# Fitting a nanobody to a DUF7352 protein

An aspartate on a loop of the target, a DUF7352 domain-containing protein from Pseudomonadota, draws hydrogen bonds from both backbone and side-chain groups of a nanobody's CDR2 loop. Nearby, the nanobody's CDR3 loop covers a patch of leucines and polar residues. Every structure here is a model, and every effect on binding comes from calculation rather than experiment.

Target sequence: MTSTVWKATLQLRDVQDITVPEGAEMLTAREQHGQVCVWFKCDPLALKVKRRIALVGTGHPAPDDARYLGSAHLDGGHLILHVFERGAS

Starting nanobody: QVQLQESGGGLVQAGGSLRLSCAASGTLFNIISRGWYRQAPGKERELVASIYKGGSTNYADSVKGRFTISRDNAKNTVYLQMNSLKPEDTAVYYCAVLRWGSSPRSLLKTYWGQGTQVTVSS

Structure prediction before any mutation:
Amino acid sequence: MTSTVWKATLQLRDVQDITVPEGAEMLTAREQHGQVCVWFKCDPLALKVKRRIALVGTGHPAPDDARYLGSAHLDGGHLILHVFERGAS
Amino acid sequence: QVQLQESGGGLVQAGGSLRLSCAASGTLFNIISRGWYRQAPGKERELVASIYKGGSTNYADSVKGRFTISRDNAKNTVYLQMNSLKPEDTAVYYCAVLRWGSSPRSLLKTYWGQGTQVTVSS
């Protein structure tokens, strides 16, 4: 059995689903090359499932039932997006 | 709220150039970014180029070095200069504006133009 780390690039939307191998362990979210990205540890052979991600601006309402994954600093710091996974306890 | 009008699409031979324009009107405060997306038949819409309010730009890897995004803030217009066009660039090109919304349930709001067809023949 082999685990690996994969990356998903997020769209700039309030809420979106990403498709990842079942059982993926969400690691962190941050900016990479002008984009918002999330990294996760996974079994690449597992069946794919959807996980729900929310992007929140500073000073805006944050989801109550979500796990914080990290923040992306975009546009030289002019845009900061906080990344959460919804549906986690 | 935001209306977007694209122009400049058409049919061009491979290796040629086109310049797309997108004029915006309506509610133009709290803009985060402006940009261009494209969608070929049977494919998902993908980012081509964007420019943030602060001036940072992003490009898809497939267009880097060939396409340039620019803006004229006085005219509320963004441009996409498309050089060295390839048949793979054939798609409907959509102008997009991303702004902060006013609703707690819609904080990131994207507005789309109607699209302009770009066809690159070999």

Numbering runs sequentially along each chain and follows no antibody scheme. All replacements are in the binder, and each mutant is compared with the parent, the best design so far.

## CDR2, CDR3 and the leucines between them

What happens when N58Y, W100L, P104F and L107H are combined? The predicted effect is negative. Binder W100 lies against target G57, H60 and L79, whereas the smaller leucine reaches only H60. That lost coverage may outweigh gains such as a hydrogen bond from binder Y58 to target Q35.

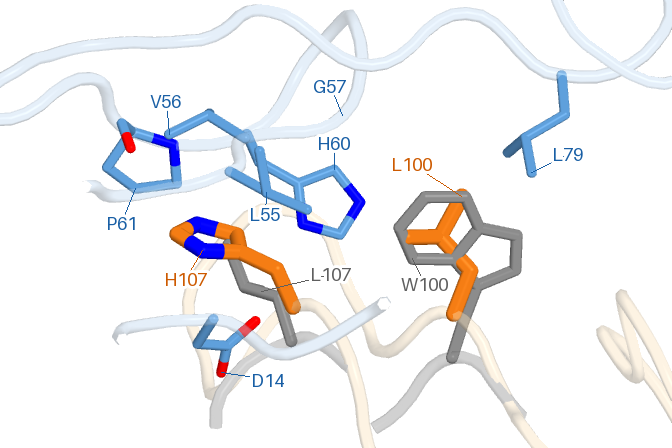
L107H and W100L near target D14, G57, H60 and L79, with old side chains gray, new ones orange and target residues blue. Here and below, any dashes link polar atoms that lie close in one sampled model; the text goes by what most predictions agree on, which may be fewer bonds.

How does a mutant with I32V, Y52H, S56P and S106T fare? Its predicted effect is strongly negative. No reliable pose emerges, so the new contacts are unknown. Proline lacks both serine's hydroxyl and a backbone NH, and probably disrupts the hydrogen bonds from binder position 56 to target D75.

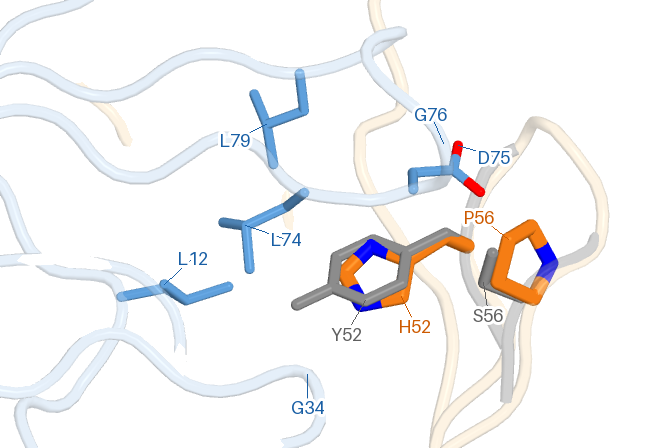
Y52H and S56P overlaid on the parent's pose, near target L12, D75 and L79.

What about Y52F, R105S, S106R and L107F? The predicted effect is positive, and this mutant becomes the parent. Binder F52 still covers target L12, D75 and L79 without tyrosine's hydrogen bond to target G34, suggesting that the ring matters more than the hydroxyl. Binder F107 rests against target D14 but loses a backbone hydrogen bond. These contacts do not explain the gain.

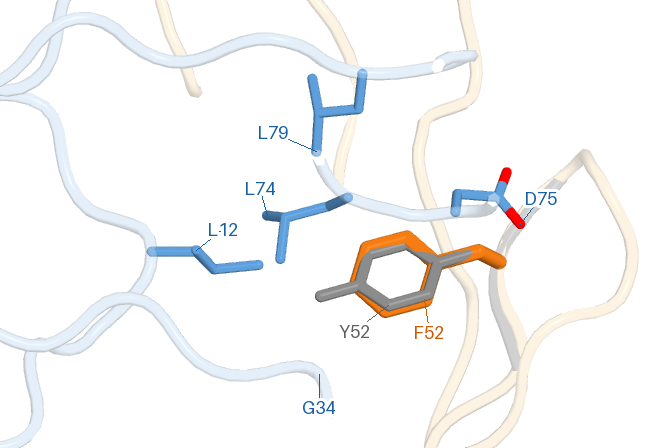
Y52F among target L12, G34, D75 and L79.

What follows from G55K, N58A, F107K and L108Y? A large negative effect is predicted, and the binder cannot be placed with confidence. In the parent, binder F107 and L108 meet the target's R13–D14 stretch. Disturbing that fit is one possible cause.

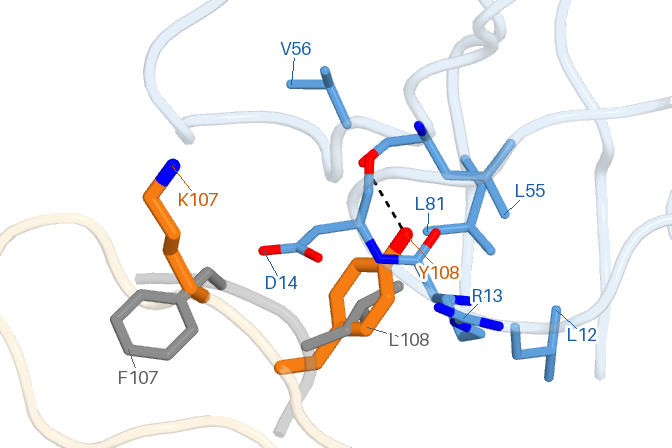
L108Y and F107K near target L12, R13, D14 and L81.

## Around target H78, L12 and R13

What does G54F do alone? It has a positive predicted effect and is carried forward. Binder position 54 keeps its backbone hydrogen bond to target D75 and now lays a ring against target D75 and H78. Binder K53 also gains a backbone bond to that aspartate. Together these seem to outweigh the lost contact between binder I32 and target L79.

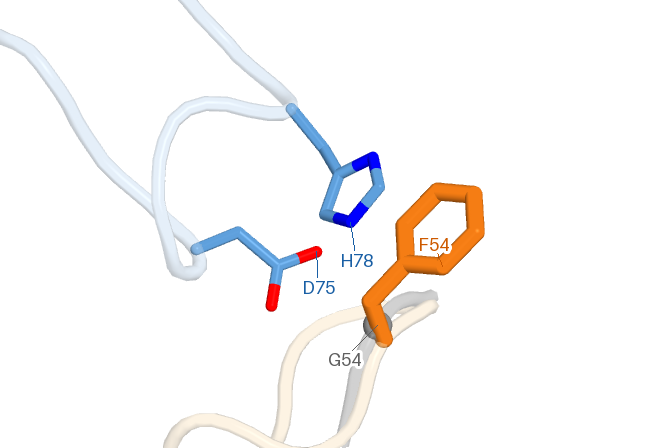
G54F beside target D75 and H78.

How does S33Q, in CDR1, compare? The predicted effect is neutral, so the parent stays. Serine has no lasting contact, and glutamine only grazes target L12, probably too lightly to matter.

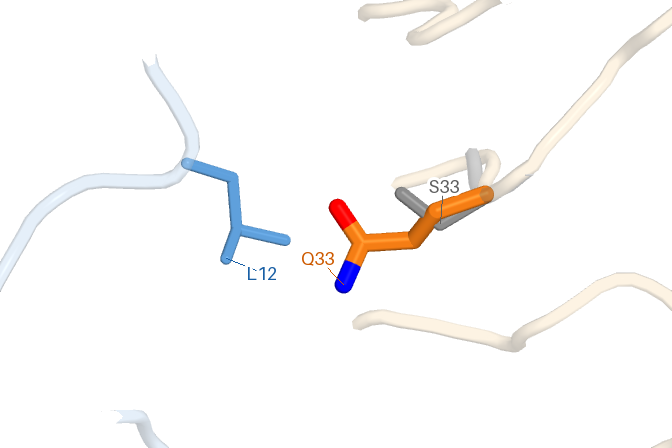
S33Q near target L12.

And T110E by itself? Here the predicted effect is negative. Threonine makes no consistent contact, while glutamate merely brushes target L12 and R13. A charge near the interface without a firm partner may be costly.

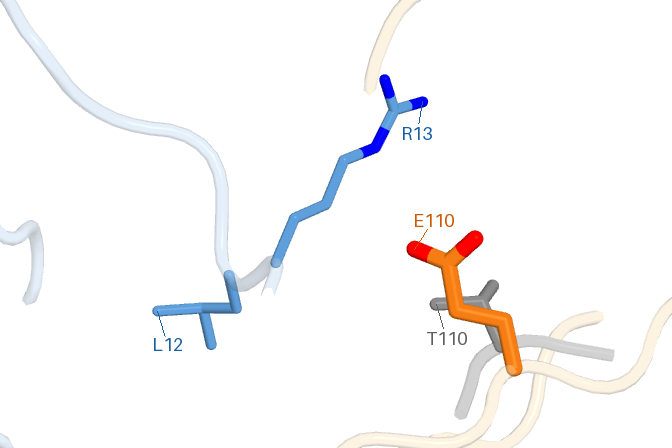
T110E near target L12 and R13.

## The target's D75 and D14 loops

What comes of F52S, G55S, L98D and F107L? The effect is predicted to be strongly negative, with no dependable pose. Binder F52 and L98 both lean on target L12 in the parent. A small polar serine and a charged aspartate are probably poor partners for that hydrocarbon side chain.

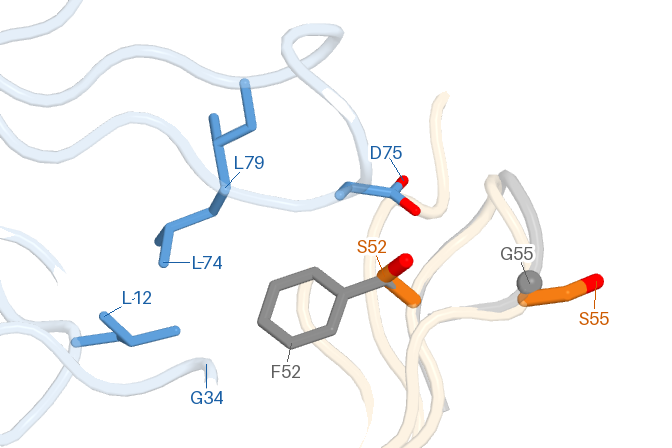
F52S and G55S overlaid on the parent's pose, near target L12, D75 and L79.

How do S56G, P104L, R106K and F107A act together? Their predicted effect is negative. Binder G56 keeps only the backbone bond to target D75, binder A107 scarcely reaches target D14, and binder N58 lets go of target G34. A new contact between binder K106 and target H60 apparently cannot compensate, though no single loss can be blamed.

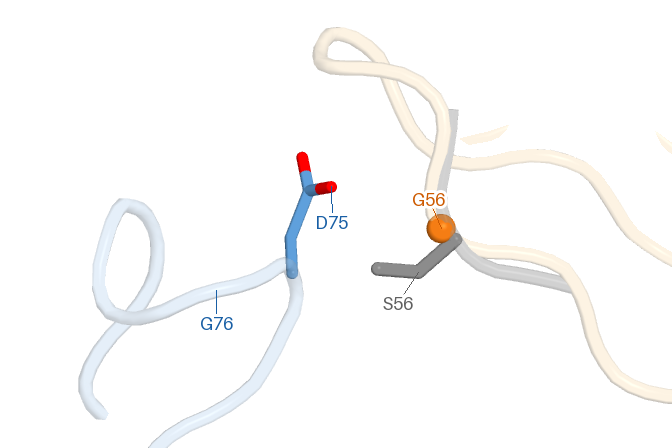
S56G beside target D75 and G76.

What if the replacements are F54Q, W100L, F107L and L108H? The prediction is a large negative effect, and the pose is uncertain. The parent's side chains here cover target H78, H60, L79, D14 and R13. Smaller or more polar substitutes plausibly bury less of that surface.

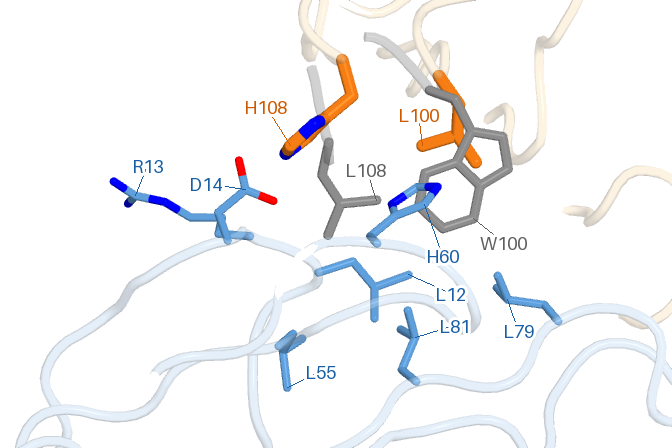
L108H and W100L overlaid on the parent's pose, near target R13, D14, H60 and L79.

Where do F54Y, G55R, S56P and P104L lead? To a strongly negative predicted effect. Binder Y54 preserves phenylalanine's contacts, and binder R55 engages target D75 and G76. However, binder P56 loses hold of target D75, and binder N58 loses its hydrogen bond to target G34. Proline is again a likely culprit.

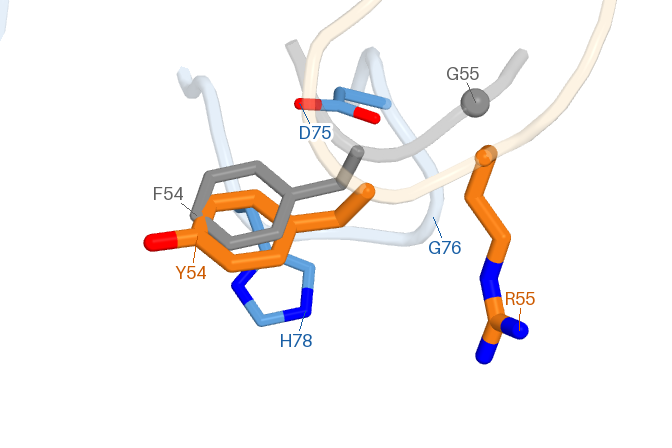
F54Y and G55R beside target D75, G76 and H78.

## The patch around target R13 and L81

What is the result of G55R, S56K, L98V and L108Y? The predicted effect is sharply negative. Binder V98 still meets target L12, but binder K56 touches target D75 without hydrogen bonding. Binder Y108 reaches target L81 while giving up the backbone bond to target D14. Losing bonds at both aspartates may explain the drop.

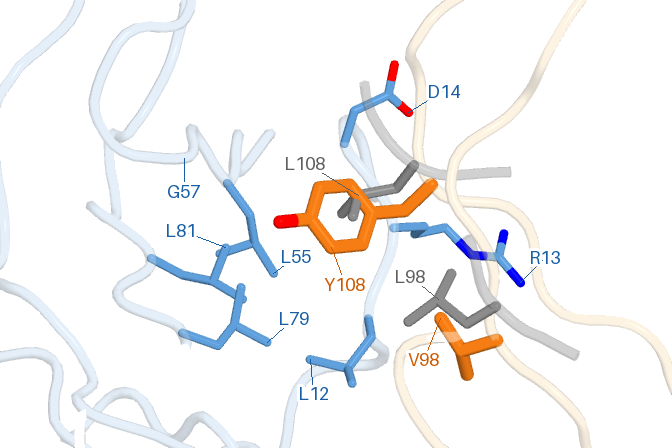
L108Y and L98V near target L12, R13, D14 and L81.

How does the combination N58A, F107R, L108F and T110E do? Its predicted effect is positive, making it the new parent. Binder F108 retains leucine's backbone bond to target D14 and spreads across target L12, R13, D14 and L81. Binder A58 and R107 stay against target G34 and D14, respectively.

Binder E110, unfavorable alone, now forms a salt bridge with target R13. The neighboring replacements may help position it, so a replacement's value can depend on its context.

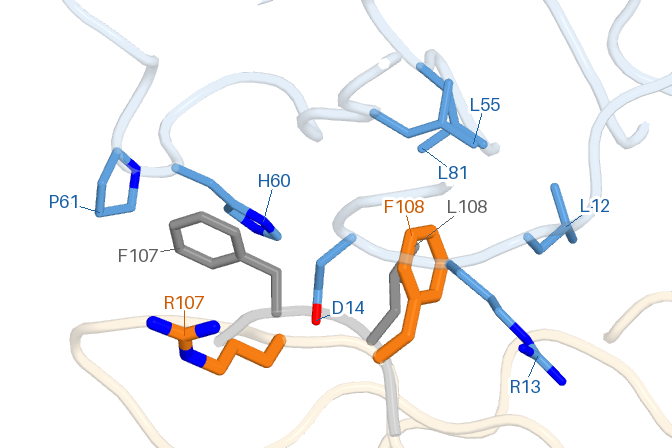
L108F and F107R near target L12, R13, D14 and L81.

What do F52L, Y59Q, S105T and F108Y bring? A strongly negative predicted effect. Binder L52 no longer reaches target L12 or L79. Binder Y108 gains a hydrogen bond to the backbone of target L55, but loses its contact with target L81 and its backbone bond to target D14. Accommodating the extra hydroxyl may shift CDR3.

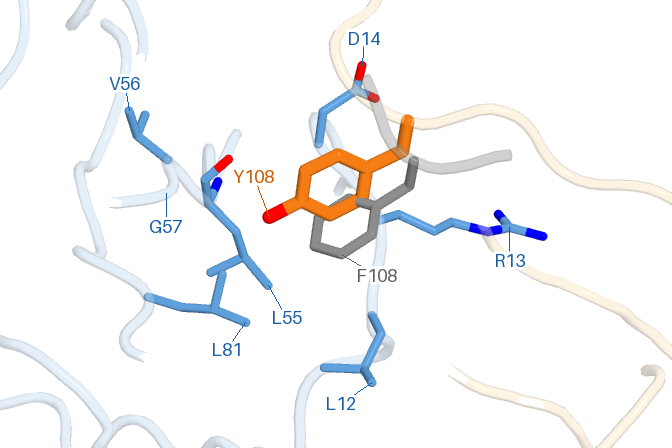
F108Y among target L12, D14, L55 and L81.

What happens with F54R, S105D, R106S and F108L? The predicted effect is negative. Binder R54 keeps the ring's partners and adds a hydrogen bond to target H78, while binder S106 holds target H60 as arginine does. Binder L108, however, falls short of target L12 and L81, which is the most plausible cost.

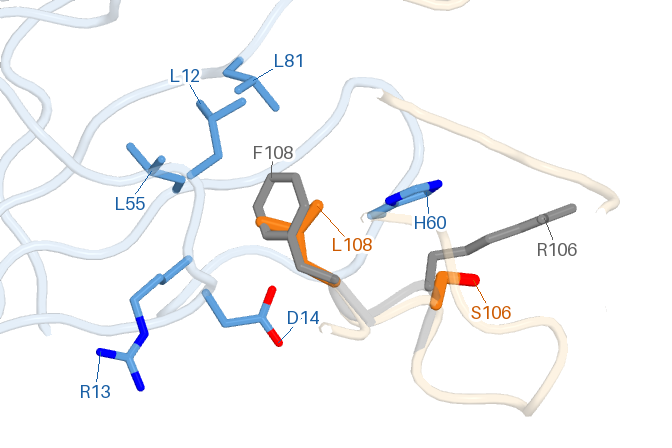
F108L and R106S near target L12, D14, H60 and L81.

And F52R, F54T, L98F and F108E together? Their predicted effect is heavily negative, and no trustworthy pose is found. Charges replace the binder rings at 52 and 108, which probably suits the facing target leucines poorly.

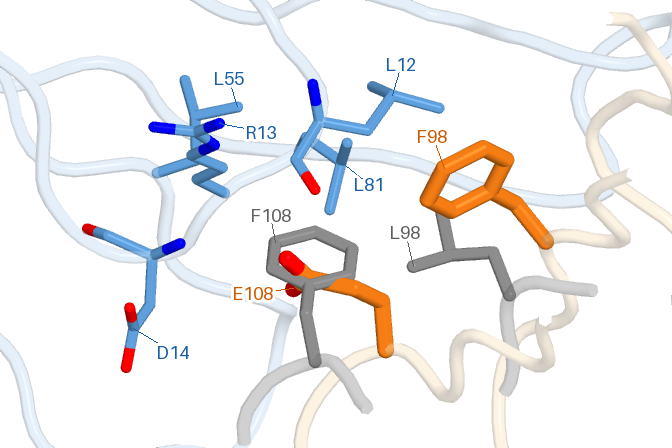
F108E and L98F near target L12, R13, D14 and L81.

## CDR2 beside target D75

What does S56G do on its own? The predicted effect is essentially neutral, and the parent is retained. Serine's side-chain hydrogen bond to target D75 disappears, but the backbone bond survives, and binder F52 gains contact with target L74. Since proline and lysine both appear in mutants that lose this backbone bond, it seems the more important one.

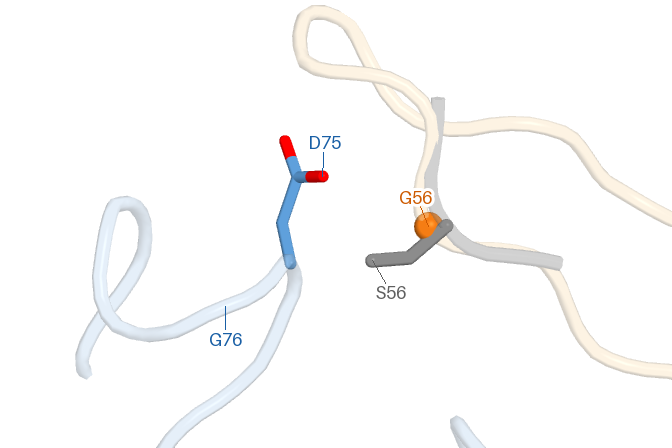
S56G next to target D75 and G76.

## What this target wants from a binder

The best design carries Y52F, G54F, N58A, R105S, S106R, L107R, L108F and T110E. Relative to the start, their predicted effect is strongly positive, and the interface is modelled with confidence.

Final nanobody: QVQLQESGGGLVQAGGSLRLSCAASGTLFNIISRGWYRQAPGKERELVASIFKFGSTAYADSVKGRFTISRDNAKNTVYLQMNSLKPEDTAVYYCAVLRWGSSPSRRFKEYWGQGTQVTVSS

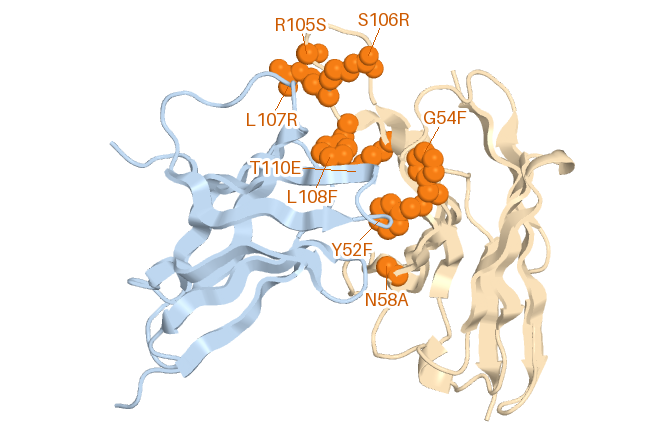
The final complex, with the target pale blue, the binder pale orange and side chains that differ from the start as orange spheres.

The predictions favor hydrophobic cover for target L12, L79 and L81, supplied by binder F52, L98, W100 and F108. They also favor phenylalanine at binder position 54, against target D75 and H78, the only gain traced to a single replacement.

Backbone hydrogen bonds frame this core, linking binder positions 53, 54 and 56 to target D75, binder 106 to target H60, and binder 108 to target D14. A small residue, serine or glycine, suits binder position 56. Glutamate at binder 110 appears useful only when it can pair with target R13.

Judging from mutants with several replacements, the predictions argue against proline or lysine at binder position 56, smaller or charged side chains at 52, leucine at 100, and tyrosine, histidine or glutamate at 108.